User: What is the target, and where does the binder sit on it?

The target's sequence: MTGQTQQLSHEDNLVVEAKNILAGCLFIPAETIPDSADIGSLGELDSLTFELIVLEIEKHIGRQVDPIALLEMQSVADLAELLRKEKA

The starting binder's sequence: SPPVTKEEIAELFKKLRRIFASGNFGILDEAAREVERVIEAYGEKSIKGMAVLARLERVEAKRAAQ

Predicted complex (target, then binder):
Amino acid sequence: MTGQTQQLSHEDNLVVEAKNILAGCLFIPAETIPDSADIGSLGELDSLTFELIVLEIEKHIGRQVDPIALLEMQSVADLAELLRKEKA
Amino acid sequence: SPPVTKEEIAELFKKLRRIFASGNFGILDEAAREVERVIEAYGEKSIKGMAVLARLERVEAKRAAQ
Repeated sequence: MTGQTQQLSHEDNLVVEAKNILAGCLFIPAETIPDSADIGSLGELDSLTFELIVLEIEKHIGRQVDPIALLEMQSVADLAELLRKEKA
Repeated sequence: SPPVTKEEIAELFKKLRRIFASGNFGILDEAAREVERVIEAYGEKSIKGMAVLARLERVEAKRAAQ
């Protein structure tokens, strides 16, 4: 029975999706990623890993991501918000 | 005055996408110099630097593979 969490589960689902993307690209367990984490703090982020993240985002949304949104993305929450906007 | 704006960097990102998609590398040297300016301004570890450097490296790898 999950009726009480349906509003939170919408936003929680996007955060979970964001963590799964980052976990796969950084090779760390998704459950170790805090909701408030800065993406740059999760490991040694370099240009190659950043490109992997971009490609995985584009696979999730089915199209090219807006470059401005990428340049503004700093945290897990920012990635979750990007996914929300791009999934319409 | 900032040396390279977010909007200019986004346009550079789109330019690198177009070079990659088309396979027309005629302006790649120019784009690489634009990436160098972003790296000089923000560093290669900044979000701005990583975004365009990663894309440049992908385009350069495609050119090398043809």

Expert: The target is a carrier domain-containing protein from Pseudomonadota, possibly just one domain of it. Its site combines hydrophobic helical residues, including Phe50, Pro67, Ile68, Leu70 and Leu71, with acidic ones such as Glu51, Glu58 and Glu72. The 66-residue minibinder meets this surface with its first and third helices. Every structure and binding outcome here is predicted, and none is measured.

User: What does I9M do to the starting binder?

Expert: Computed binding goes down sharply. In the binder's first helix, Ile9 rests against the target's Leu71. With methionine there, the binder cannot be placed reliably, so there are no new contacts to compare. A flexible chain may be a poor substitute for compact, branched isoleucine. The start remains the running best.

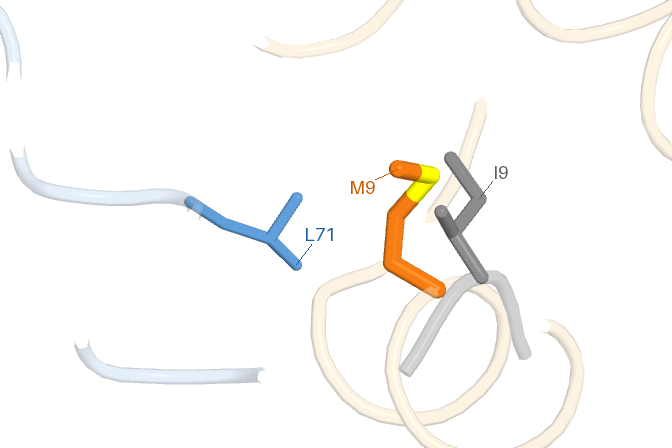
I9M is shown beside the target's Leu71, with the old side chain in gray, the new one in orange and the target in blue. These views use one predicted model apiece and draw its polar contacts as dashes; only those that persist from model to model count as bonds in the text.

User: What about A51L, in the third helix?

Expert: The modelled interface improves. The binder's Ala51 reaches only the target's Phe50, whereas leucine also meets Leu70 and Leu71. Elsewhere, the binder's Ala10 gains contact with the target's Pro67. Leucine probably fills hydrophobic space that a methyl group leaves empty. This mutant becomes the running best.

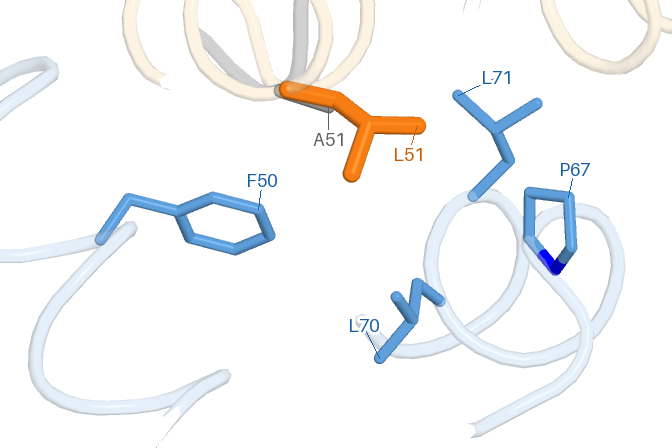
A51L is shown with the target's Phe50, Pro67, Leu70 and Leu71.

User: How does M50V fare next door?

Expert: The modelled interface deteriorates badly. The binder's Met50 lies along the target's Leu45, Asp46, Ser47 and Phe50. Valine loses Leu45, which suggests it is too short to span this patch, and its branching near the backbone also suits helices less well. A hydrogen bond gained between the binder's Glu57 and the target's Ser47 does not compensate, so methionine stays.

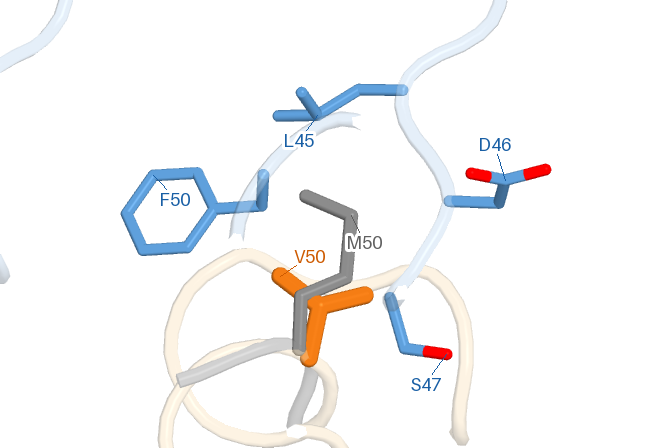
M50V is shown with the target's Leu45, Asp46, Ser47 and Phe50.

User: What happens with L51Y?

Expert: Computed binding goes down steeply. The binder's Leu51 nestles against the target's Phe50, Leu70 and Leu71, but the tyrosine mutant has no dependable predicted arrangement. A rigid ring with a polar tip may be more than that space can accept. Leucine is kept.

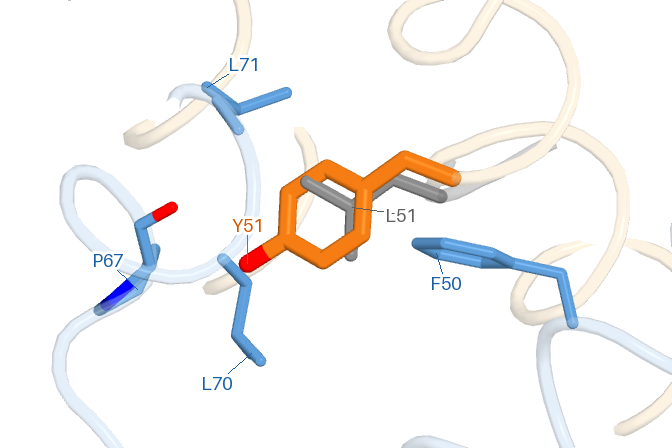
L51Y is shown with the target's Phe50, Pro67, Leu70 and Leu71.

User: And I9Y?

Expert: The modelled interface deteriorates greatly. The binder docks differently, and where Ile9 touches the target's Leu71, tyrosine instead meets its Phe27, Leu48 and Leu52. Together with the methionine result, this suggests that the original arrangement has little tolerance for a longer or bulkier side chain here. Isoleucine stays.

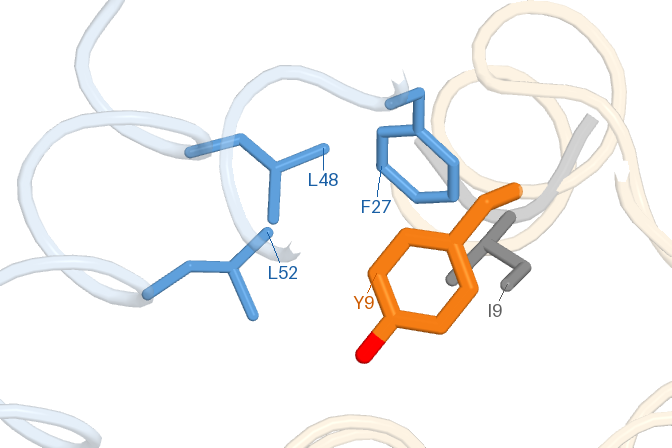
I9Y is shown with the target's Phe27, Leu48 and Leu52, with the old binder laid onto the new pose.

User: What does K14R do?

Expert: Computed binding goes up. In the binder's first helix, Lys14 touches the target's Pro67. Arginine keeps that contact and adds a salt bridge to Asp66 in a target loop, although the binder's Arg58 stops packing against the target's Glu51. Arginine's broad charged group may reach the acid more easily than lysine's amine does. The running best now carries A51L and K14R.

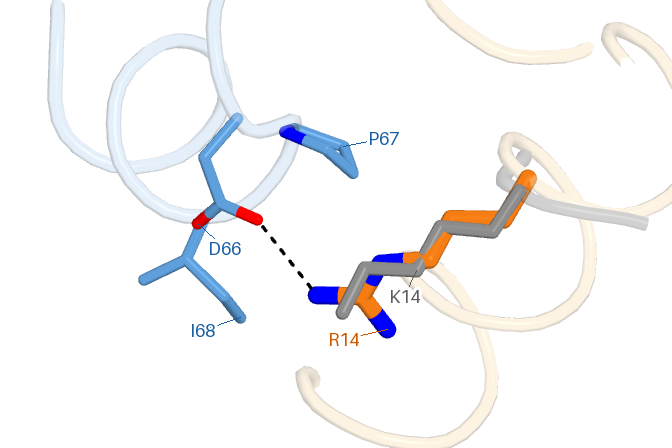
K14R is shown with the target's Asp66, Pro67 and Ile68.

User: How about E7D?

Expert: Computed binding is essentially unchanged. Glu7, in the binder's first helix, only grazes the target's Ile68, and aspartate does the same. Shortening a peripheral side chain while keeping its charge probably matters little. The binder's Ile47 picks up a contact with the target's Gln74, but the mutation is not carried forward.

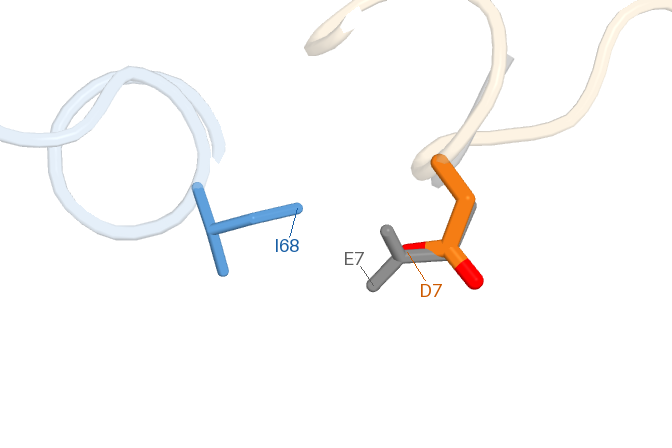
E7D is shown beside the target's Ile68.

User: What is the result of R17W?

Expert: The modelled interface deteriorates severely. From the binder's first helix, Arg17 forms a salt bridge with the target's Glu58, lies against Gln64 and donates a hydrogen bond to the backbone of Val65. Tryptophan retains only the Gln64 contact. Losing the polar interactions is the likely cost, and arginine stays.

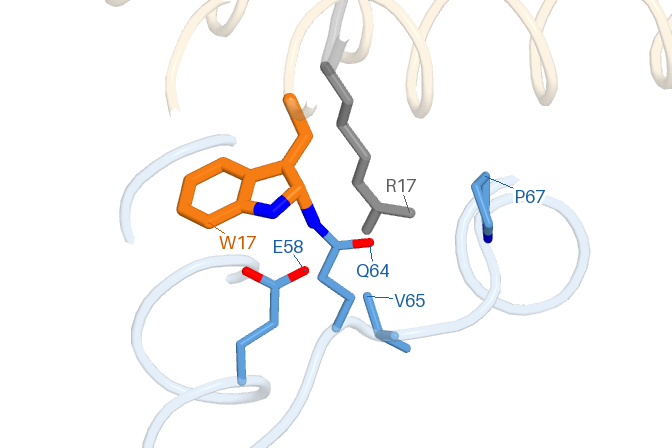
R17W is shown with the target's Glu58, Gln64, Val65 and Pro67.

User: How does M50L compare with the running best?

Expert: Computed binding goes down. Like methionine, leucine touches the target's Leu45, Asp46, Ser47 and Phe50, so the contacts alone do not explain the drop. An unbranched, flexible chain may follow this surface more closely. The binder keeps Met50.

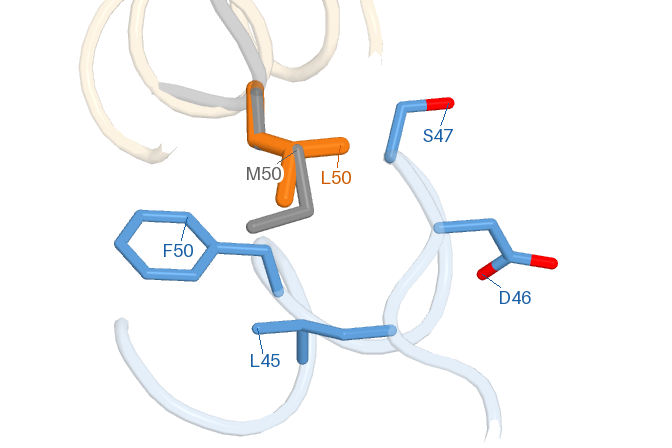
M50L is shown with the target's Leu45, Asp46, Ser47 and Phe50.

User: What about A54G?

Expert: The modelled interface improves greatly. In the binder's third helix, Ala54 sits against the target's Ser47 and Glu51, which glycine hardly reaches. Packing appears elsewhere, however: the binder's Arg55 and Arg58 against the target's Glu51, and the binder's loop residue Lys45 against the target's Asp46. Glycine usually costs helix stability, but removing the methyl group may let this helix settle closer. A54G joins A51L and K14R in the running best.

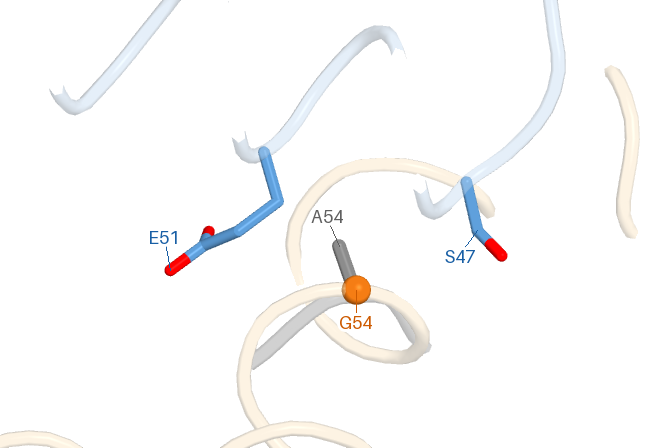
A54G is shown with the target's Ser47 and Glu51.

User: What does R14V do on that background?

Expert: Computed binding holds about level. Valine gives up the salt bridge to the target's Asp66 and only brushes Pro67, while the binder's Glu57 gains contact with the target's Leu48. The bridge therefore seems dispensable, at least in a binder with Gly54, despite arginine's earlier advantage over lysine. The running best keeps Arg14.

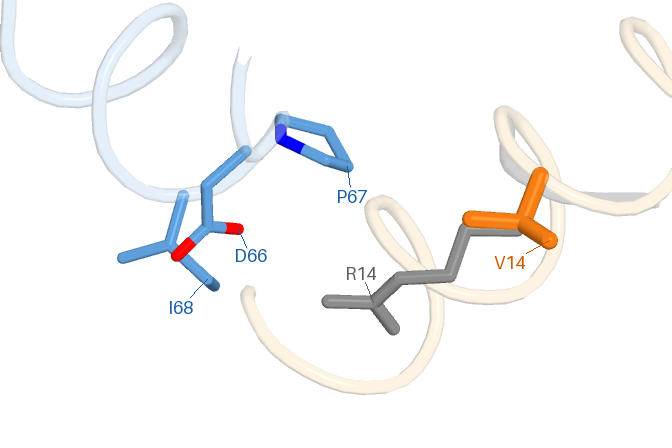
R14V is shown with the target's Asp66, Pro67 and Ile68.

User: And M50W?

Expert: The modelled interface is about as good as before. Tryptophan keeps methionine's partners on the target and also reaches its Gly40. Meanwhile, the binder's Lys45 loses its salt bridge to the target's Glu44 and its contact with Asp46. The gains and losses may cancel, and the position appears to have room for a large side chain. Methionine is retained.

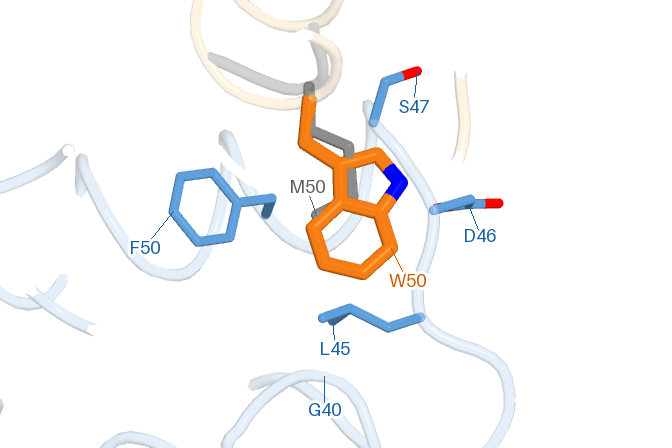
M50W is shown with the target's Gly40, Leu45, Asp46, Ser47 and Phe50.

User: How does R55K fare?

Expert: There is little change in computed binding. At this position in the binder's third helix, both arginine and lysine lie against the target's Glu51 and form a salt bridge with it, so either positive group seems adequate. The binder's Phe13 gains contact with the target's Leu70, while its Lys45 loses the bridge to the target's Glu44. Arginine stays.

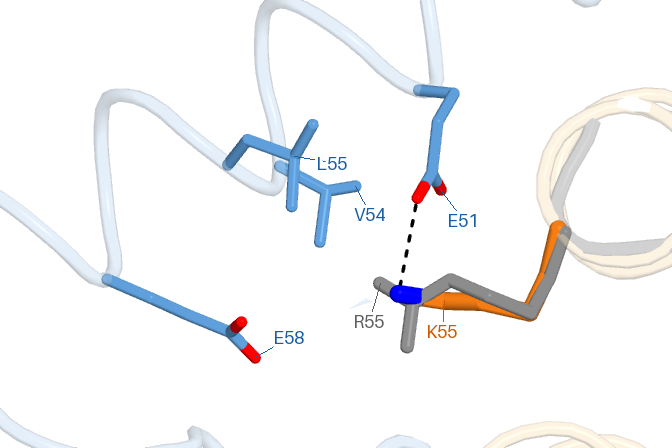
R55K is shown with the target's Glu51, Val54, Leu55 and Glu58.

User: What happens with A10G?

Expert: The modelled interface neither improves nor deteriorates appreciably. Ala10, in the binder's first helix, touches the target's Pro67 and Ile68, and glycine only skims them. That methyl group apparently contributes little, and unlike A54G, its removal brings no new contacts elsewhere. The running best is unchanged.

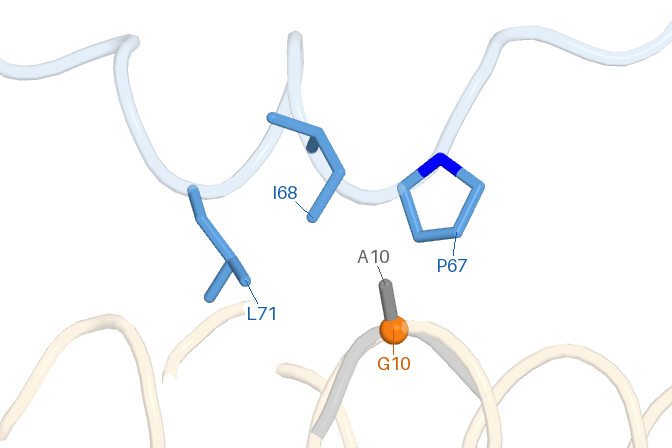
A10G is shown with the target's Pro67, Ile68 and Leu71.

User: What about R14E?

Expert: Computed binding goes down. Glutamate still touches the target's Pro67 but cannot form the salt bridge to Asp66. The binder's Phe13 gains contact with the target's Leu70 and its Arg17 hydrogen-bonds to the target's Gln64, while its Lys45 leaves the target's Asp46. Since valine loses the same bridge without penalty, repulsion from the target's Asp66 is the likelier cause. Arginine is kept.

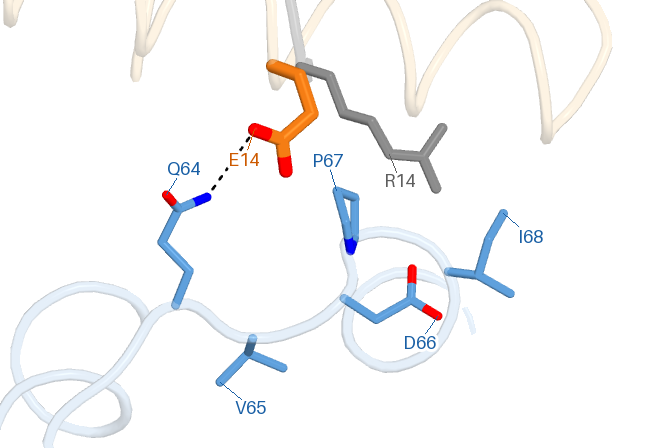
R14E is shown with the target's Gln64, Val65, Asp66, Pro67 and Ile68.

User: What does R17W do now that the binder has Gly54?

Expert: The modelled interface deteriorates again, though by a smaller margin. Tryptophan keeps contact with the target's Gln64 but loses the Glu58 salt bridge and the hydrogen bond to the Val65 backbone. The binder's Phe13 gains the target's Leu70, and its Lys45 loses the target's Asp46. A drop on both backgrounds supports a role for arginine's polar interactions, and the mutation is not kept.

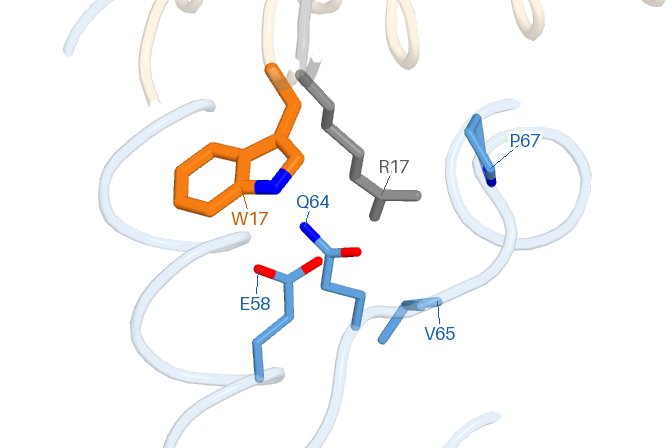
R17W is shown in the Gly54 binder, with the target's Glu58, Gln64, Val65 and Pro67.

User: Which design is best overall?

Expert: It is the mutant carrying K14R, A51L and A54G, whose computed binding is far above the start's and whose interface is predicted with confidence.

Its sequence: SPPVTKEEIAELFRKLRRIFASGNFGILDEAAREVERVIEAYGEKSIKGMLVLGRLERVEAKRAAQ

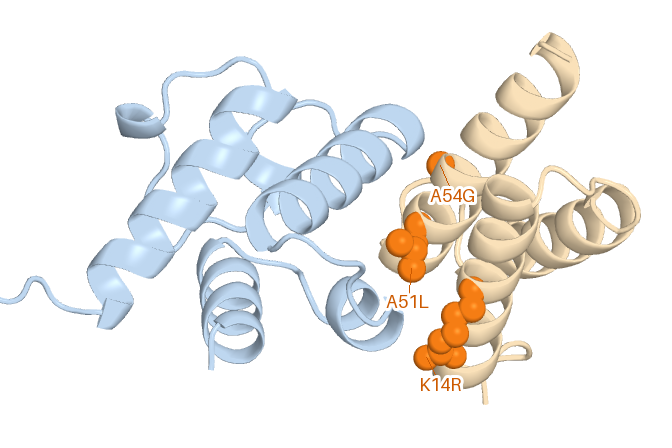
The whole complex is shown with the target in pale blue, the binder in pale orange and the side chains that differ from the start as orange spheres.

User: What does this target want from a binder?

Expert: The predictions favor closely fitted hydrophobic side chains against the target's Phe50, Leu70 and Leu71. On the binder, that means isoleucine at position 9 and leucine at 51, avoiding tyrosine at either and methionine at 9. Binder position 50 does best with long-reaching methionine or tryptophan, less well with leucine and poorly with valine. At binder position 54, glycine is strongly preferred to alanine, probably because it leaves room for the target's Ser47 and Glu51.

Around that core, the predictions favor positive charge facing the target's acids. The binder's Arg17 should stay paired with the target's Glu58 and Val65 backbone, while either arginine or lysine at binder position 55 serves the target's Glu51. Binder position 14 accepts arginine or, alongside Gly54, valine, and positions 7 and 10 tolerate the small changes tried. The mutations to avoid on this rim are tryptophan in place of the binder's Arg17 and glutamate opposite the target's Asp66.